# Side-chain changes in a minibinder against VirK

The binder covers a face of the Legionella protein VirK that is built mainly from β-strands and their connecting loops. This surface mixes exposed methionine, leucine and tyrosine side chains with positively charged arginine and lysine. All structures and binding outcomes described here come from computation, not from measurement.

Target sequence: MKKMFLAVFTLCSFTAQAAVELNTFQNIVDAIAEGKRITFVINLKKCTSEMPLNSAIVSVTPNAVMVIGDSRVTASDRHFTLDDPLARGTPMFDYSKFNLDSEGDASIKTTVLNASSYERLGSYQMNCKLGDGFKVFG

Starting binder, 88 residues: MITLDDLLEFDEDYISIEFYEFGGRLYAYALEDTEDDGGPARQVFAEVEESPSVAPQSRQDLAQYSREELRRMFAGASEPDFEALLES

This is the structural model for those sequences.
């Protein structure tokens, strides 16, 4: 009676690297320099603005990101909407400009443009803190 | 052609700055806030040089867009002549 049990197992380890929260400005700079795609998660209730903010959590993976002089990270994003209160029902682009400084102060300035003419319809700004209302993942 | 340092010295004048690559060259597309109500945001499209103090960490390849898409994206751009880029 011959029992030859050849256990051929190929150890093929595929590790998917999950995005992690980047808690400091330097961690964010390092992640960007390593070519990691970064995502901003903004809890509007924890930010301040001159305009009323709703109770939303917004996620943005910006198209363009820069590190400026080891002191600032800037980013830009555009989104199409019909529902911005500045001109409800009108096709609009909401252009958001992000600025994060080395102290962890984040600002998001959104400029609302008519989607066809690029006429400026208005703007609003909110301010958040890294690790509180403004979280970064990479 | 401008440098990224020159562009970013006035970073706060721009409502958006995006980076594109074409033919091994780097371009910035920026929307300048006009501050005047009722006027269109000024579109700036220009070749830029990287600098030691500033490097864009993300950039999009213009070759991924159709000619029609590029025309809509960069309508009103003054430099470089965008039609010449599409022909090259």
């Amino acid at each position: 009676m011959k029992k030859m049990f050849l256990a051929v197992f190929t150890l093929c380890s595929f590790t998917a690297q999950a995005a992690v929260e980047l808690n400091t400005f330097q961690n964010i700079v390092d992640a960007i320099a390593e070519g990691k795609r970064i995502t901003f998660v903004i809890n509007l209730k924890k930010c301040t603005s001159e305009m009323p903010l709703n109770s939303a959590i917004v996620s943005v993976t910006p198209n363009a990101v820069m590190v400026i002089g080891d002191s600032r990270v800037t980013a830009s994003d555009r989104h199409f909407t019909l529902d911005d209160p500045l001109a409800r029902g009108t096709p609009m682009f909401d252009y958001s400009k992000f600025n994060l400084d080395s102290e962890g102060d984040a600002s998001i300035k959104t400029t609302v443009l008519n989607a066809s003419s690029y006429e400026r319809l208005g703007s609003y700004q909110m301010n958040c803190k890294l690790g509180d209302g403004f979280k970064v993942f990479g | 052609m401008i440098t990224l340092d020159d562009l970013l010295e006035f970073d706060e004048d721009y409502i958006s700055i995006e980076f594109y690559e074409f033919g091994g060259r780097l371009y910035a597309y920026a929307l300048e806030d006009t501050e005047d109500d009722g006027g269109p945001a000024r579109q700036v499209f220009a070749e830029v040089e990287e600098s030691p103090s500033v490097a864009p960490q993300s950039r999009q390849d213009l070759a991924q867009y159709s000619r029609e898409e590029l025309r809509r994206m960069f309508a009103g751009a003054s430099e470089p002549d965008f039609e010449a880029l599409l022909e090259s």

Each mutant is compared with the parent sequence, meaning the best design so far. Changes always refer to the binder.

## I17V and L31F

Together, I17V and L31F are predicted to be damaging. In the parent, strand residues I17 and L31 rest against target M66 and target Y95 and Y118, respectively. The mutant cannot be placed reliably, so poor fit of the shorter valine or bulkier phenylalanine is only a possibility.

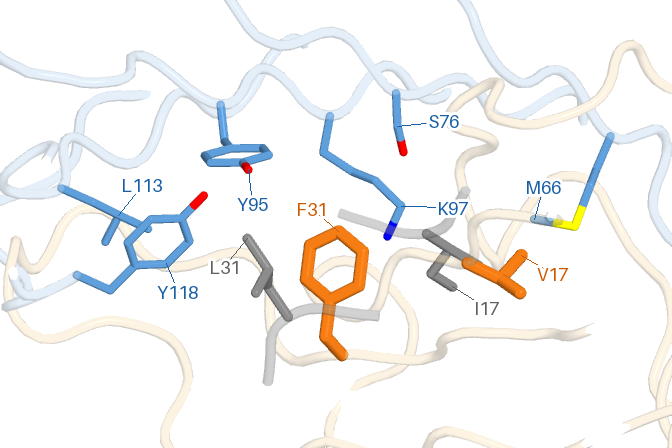
L31F and I17V overlaid on the parent's pose, with old side chains gray, new ones orange and target residues, including M66, Y95 and Y118, blue. The close-ups each come from a single predicted structure, whose polar contacts are dashed; the text counts only contacts that most of the models share.

## I15L, E18P and A55V

With I15L, E18P and A55V, the modelled interaction gets weaker. I15 normally lies against target T111, while E18 and A55 only graze the target. No dependable pose emerges, but proline lacks a backbone NH and may disrupt the first strand.

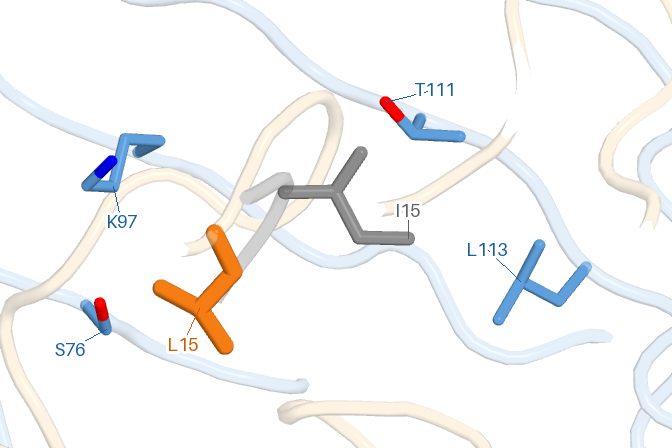
I15L overlaid on the parent's pose, near target T111 and L113.

## F19L, L31F and S53F

The F19L, L31F and S53F mutant is expected to be a weaker binder. In the parent, F19 covers target M66 and the S53 backbone bonds to target G69. The mutant's placement is uncertain, and although L31F recurs, its own effect is not isolated.

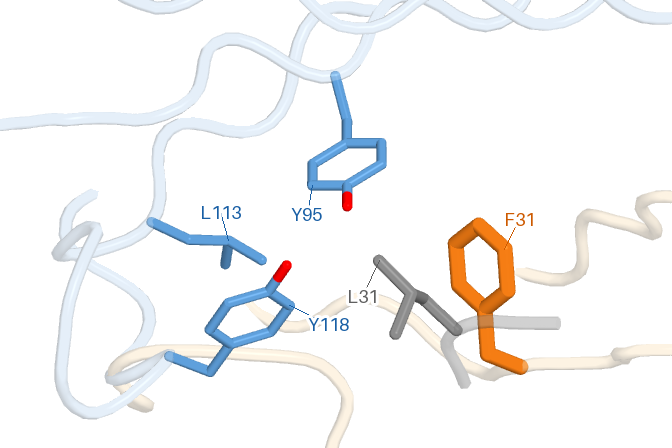
L31F overlaid on the parent's pose, beside target Y95, L113 and Y118.

## S16A, E18D and A55S

Combining S16A, E18D and A55S is predicted to be highly advantageous, and this mutant becomes the parent sequence. All three lie in strands. A16 keeps serine's contact with target Y95, and its methyl group may suit the ring better than a hydroxyl. The shorter D18 stays near target N63 and A64, while S55 makes only marginal contact. Elsewhere, binder D11 gains contact with target T74 and binder Q43 with target Y118, though no single change can be credited.

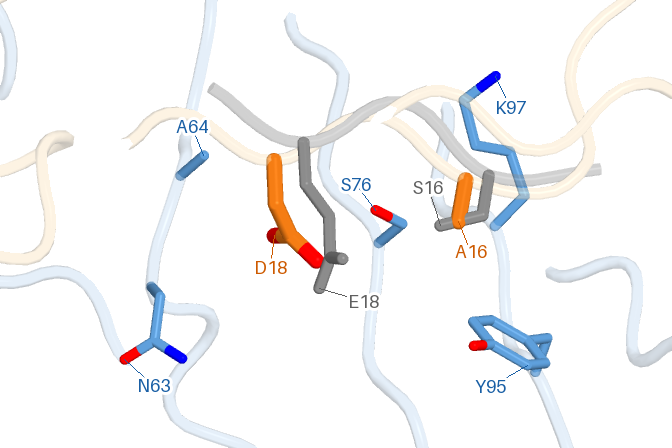
S16A and E18D with target N63, A64, S76 and Y95.

## D37E, G39T and S66D

The modelled interaction gets much weaker with the loop changes D37E, G39T and S66D. The longer E37 forms a new salt bridge with target R120, T39 bonds to that residue's backbone, and D66 makes no lasting contact. However, binder E35 loses its own bridge to R120 and binder P40 leaves target Y118. The rearranged loop may give up more than it gains.

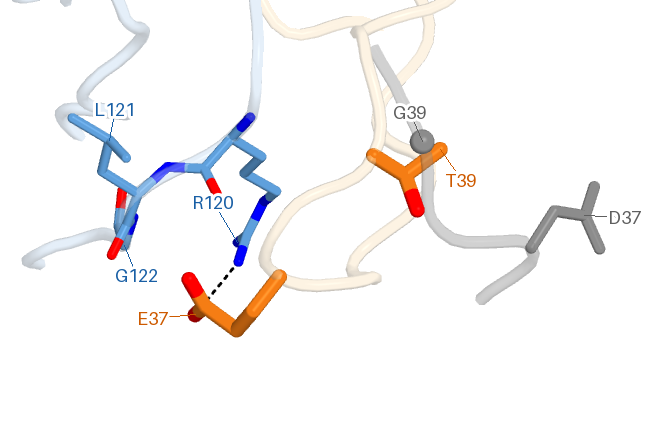
G39T and D37E beside target R120, L121 and G122.

## G39T, P56R and Y65M

G39T, now with P56R and Y65M, is predicted to be advantageous, and all three are carried forward. Like the glycine before it, T39 only skirts the target. R56 comes loosely near target N63 and A64, and M65 makes no stable contact. Replacing proline may help the fourth strand pair with the target, since binder S53 gains a backbone bond to target V67 and binder V54 settles on target M66. The E35 salt bridge is lost here too, so it appears dispensable.

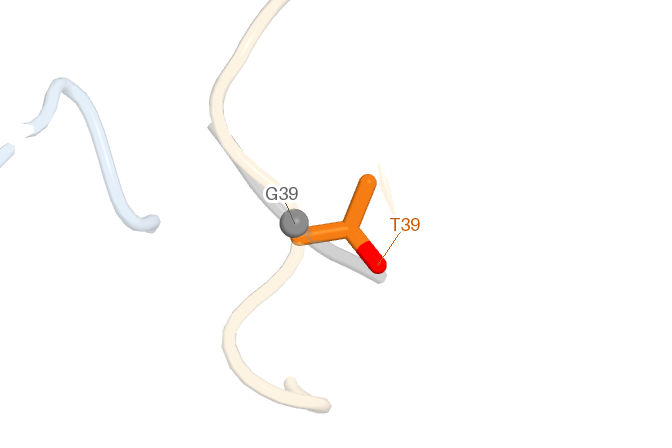
G39T, with no target residue close enough to be drawn.

## D18F and Q57I

D18F with Q57I gives what is expected to be a far weaker binder. F18 gains packing against target S76, D77 and Y95, but I57 loses the loop glutamine's whole network, including hydrogen bonds to the backbone of target I38 and P62. Isoleucine has no amide to supply these. Backbone bonds from binder S53, S55 and S58 also vanish, suggesting that this edge of the interface comes loose.

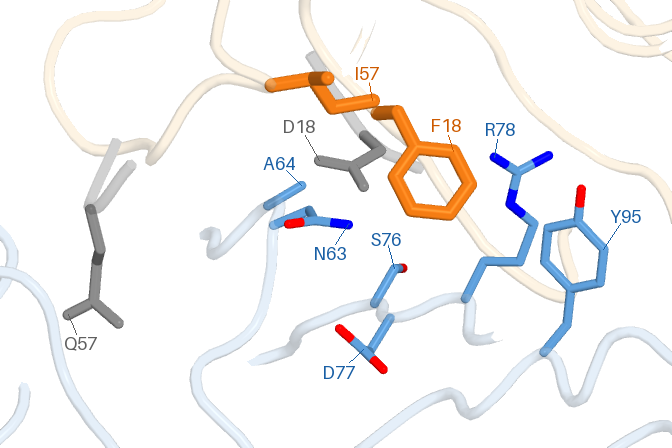
Q57I and D18F near target N63, S76 and Y95, with the parent laid onto the mutant's pose.

## Q43L and G76A

The modelled interaction gets stronger with Q43L and G76A, which both join the parent sequence. Strand residue 43 gives up its contact with target Y118, while the new methyl group of loop residue A76 takes one up. Binder Y20 and Y29 gain hydrogen bonds to target R78 and Y118, respectively, and binder R72 meets target F80. The gain may therefore reflect closer seating of this whole side.

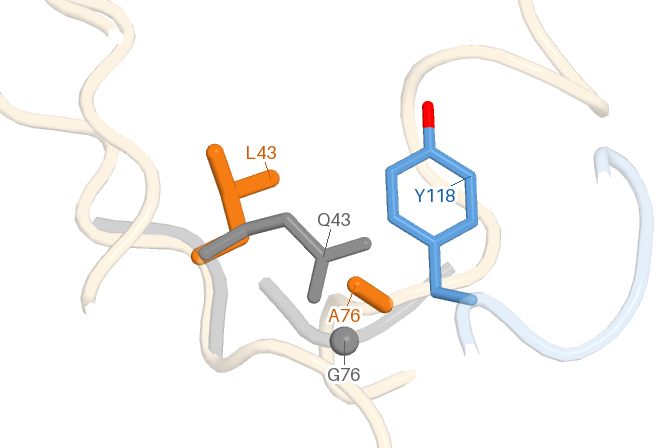
G76A and Q43L around target Y118.

## L31S, E35Q and S58G

L31S, E35Q and S58G are predicted to be severely damaging as a set. The mutant has no trustworthy pose. Serine removes the hydrophobic bulk that L31 sets against target Y95 and Y118, and glycine removes the hydroxyl that S58 offers target N63. Either loss could matter more than that of the peripheral E35.

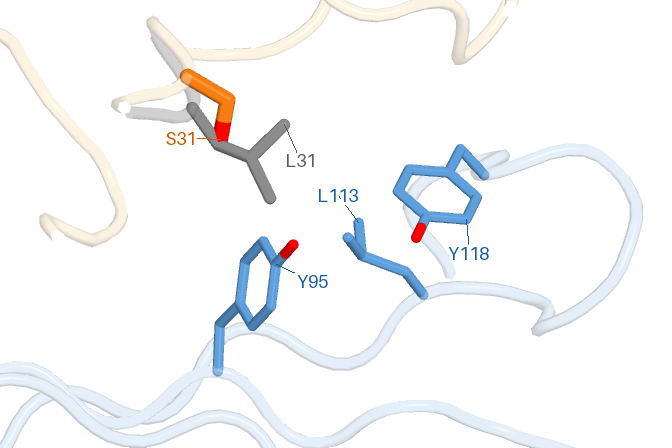
L31S with target Y95, L113 and Y118.

## D18L and S58L

A much weaker binder is expected from D18L and S58L. Both parent side chains hydrogen-bond to target N63, whereas the leucines can only pack against it. Binder Y20 also loses its bond to target R78. Added nonpolar contact seems a poor substitute for polar partners here.

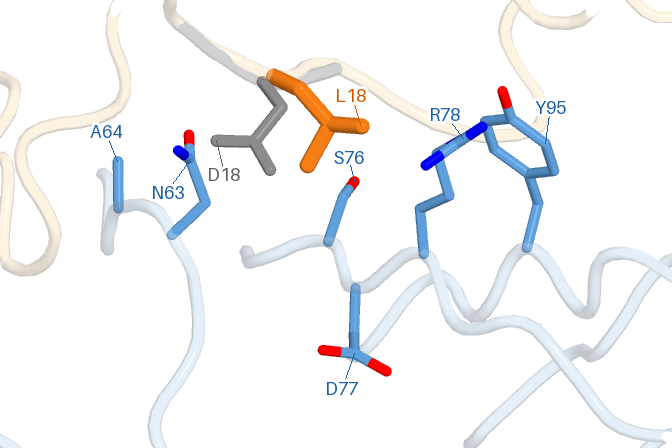
D18L among target N63, S76, R78 and Y95.

## D11W, V54F and E69G

On introducing D11W, V54F and E69G, the modelled interaction gets far weaker. Two helix acids disappear: D11, which pairs with target R72 and K97, and E69, which pairs with target R78. F54 may also crowd target M66. Without a reliable pose, these explanations remain tentative.

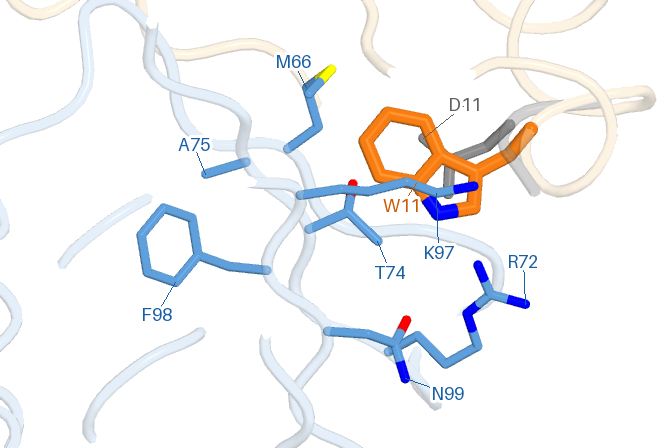
D11W near target M66, R72 and K97.

## D36N, V54L and A75L

The D36N, V54L and A75L mutant is predicted to be strongly damaging. Parent D36 is peripheral, but V54 and A75 sit against target M66 and Y118, respectively. The leucines may be too large, although no credible pose is available to check.

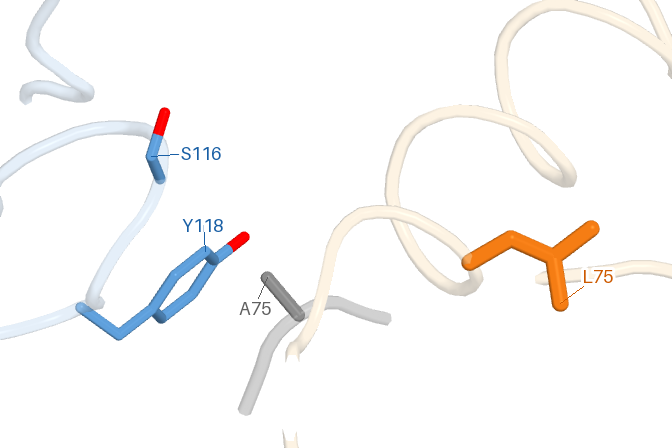
A75L overlaid on the parent's pose, beside target S116 and Y118.

## I15S and M73Q

I15S and M73Q make the modelled interaction much weaker. S15 only brushes target T111, where isoleucine packs. In the second helix, Q73 hydrogen-bonds to target R78 in place of methionine's packing, and binder Y20 and Y29 lose their hydrogen bonds. Both sites may need nonpolar bulk.

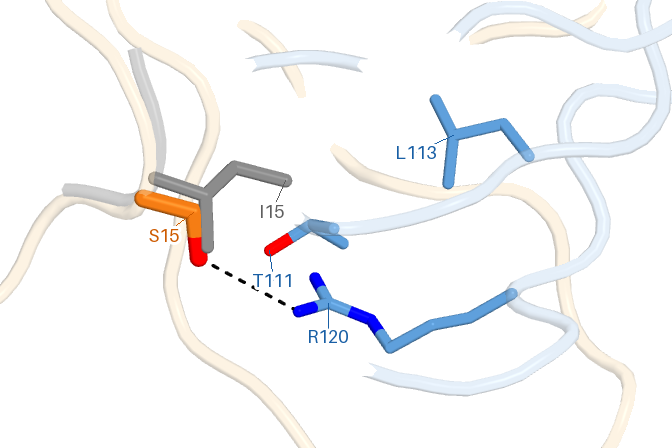
I15S with target T111, L113 and R120.

## V54I, R56L and A75Y

V54I, R56L and A75Y are expected to yield a weaker binder. I54 keeps the contact with target M66, and L56 stays as marginal as arginine. Y75, however, loses alanine's contact with target Y118, and binder Y29 parts from target Y95 and Y118. As with leucine, position 75 may lack room.

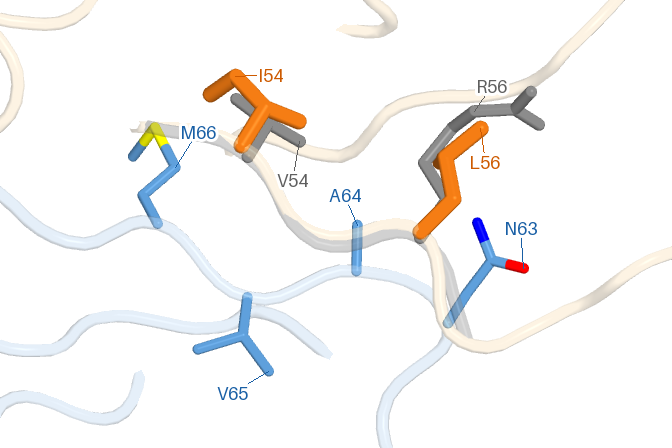
V54I and R56L along target N63, A64, V65 and M66.

## I15N and D36H

Pairing I15N with D36H is predicted to be very damaging. The mutant's position is unresolved. Since D36 scarcely reaches target R120, the likelier cause is loss of isoleucine's fit against target T111, which leucine and serine may also fail to reproduce.

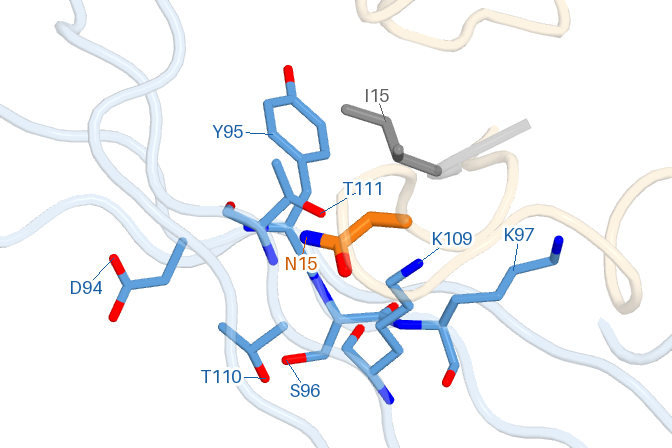
I15N overlaid on the parent's pose, near target Y95, K97 and T111.

## Y20M, Y29A and Q57H

With Y20M, Y29A and Q57H, a far weaker binder is expected. No convincing pose is found. The changes remove the strand tyrosines that bond to target R78, Y95 and Y118, and histidine probably cannot copy glutamine's bonds to the target backbone.

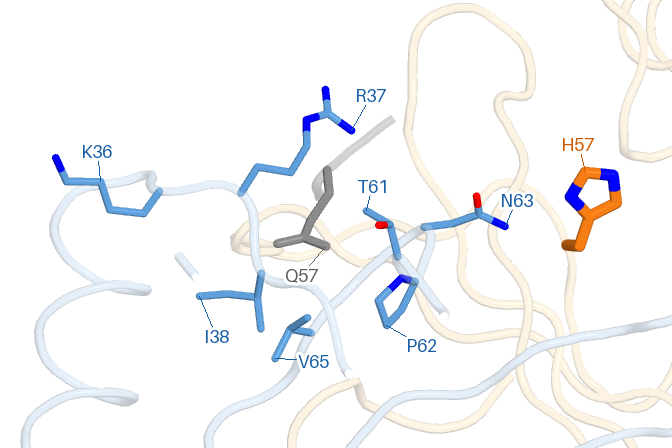
Q57H overlaid on the parent's pose, among target R37, I38, P62 and N63.

## Q60M, R72Q and M73W

The modelled interaction gets much weaker with Q60M, R72Q and M73W. In the parent, Q60 bonds to target N63, binder R72 lies on target F80 and F93, and M73 lies along target R78. The mutant's pose is uncertain, but glutamine lacks arginine's reach, and tryptophan may be too bulky.

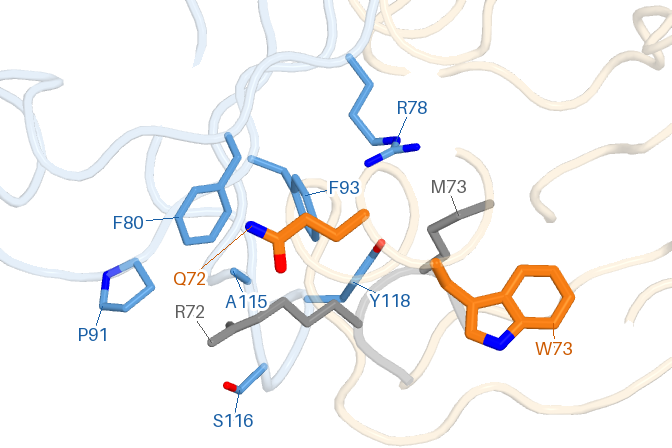
R72Q and M73W overlaid on the parent's pose, near target R78, F80 and F93.

## D18Q, Y29F and S53T

D18Q, Y29F and S53T are together predicted to be highly damaging. T53 preserves the backbone bond to target V67, but Q18 loses aspartate's hydrogen bond to target N63. F29, lacking the hydroxyl, loses all stable contact with target Y95 and Y118. A short acid at 18 and a full tyrosine at 29 may both matter.

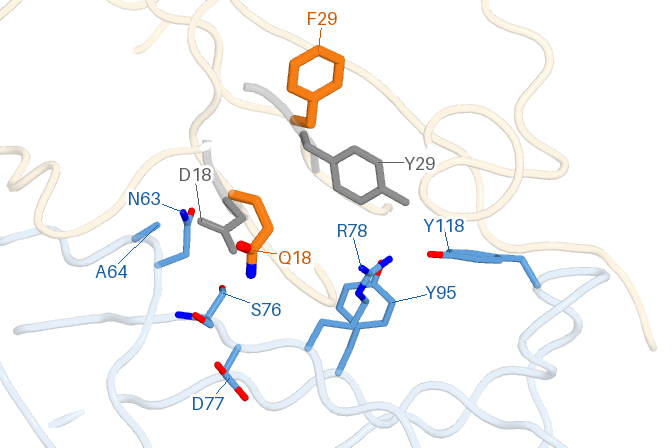
D18Q and Y29F with target N63, R78, Y95 and Y118.

## What the VirK surface asks of a binder

The best design carries S16A, E18D, G39T, Q43L, A55S, P56R, Y65M and G76A. It has a confidently modelled interface and is expected to be a much stronger binder than the start.

Final sequence: MITLDDLLEFDEDYIAIDFYEFGGRLYAYALEDTEDDGTPARLVFAEVEESPSVSRQSRQDLAQMSREELRRMFAAASEPDFEALLES

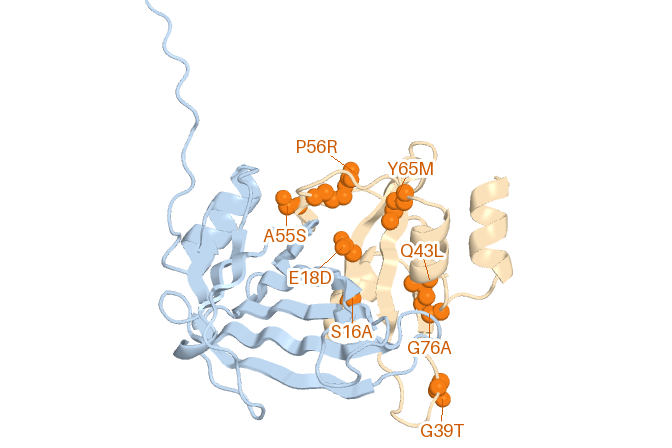
The final complex, with the target pale blue, the binder pale orange and side chains that differ from the start as orange spheres.

Because changes are made in groups, individual preferences are inferences. The predictions favor binder I17, F19 and V54 over target M66, I15 on target T111, and A16, Y29 and L31 against target Y95. Target Y118 suits Y29 and L31 too, along with small alanines at 75 and 76. Binder R72 and M73 supply long side chains for target F80 and R78, respectively.

Among polar contacts, the predictions favor acids at binder 11, 33 and 69 and a tyrosine at 20, facing the target's basic residues. Around target N63 they favor binder D18, Q57, S58 and Q60, beside a fourth strand that pairs with the target backbone. They argue against trading these hydrogen bonds for hydrophobic bulk, enlarging positions 54 and 75, or placing polar side chains at 15 and 31.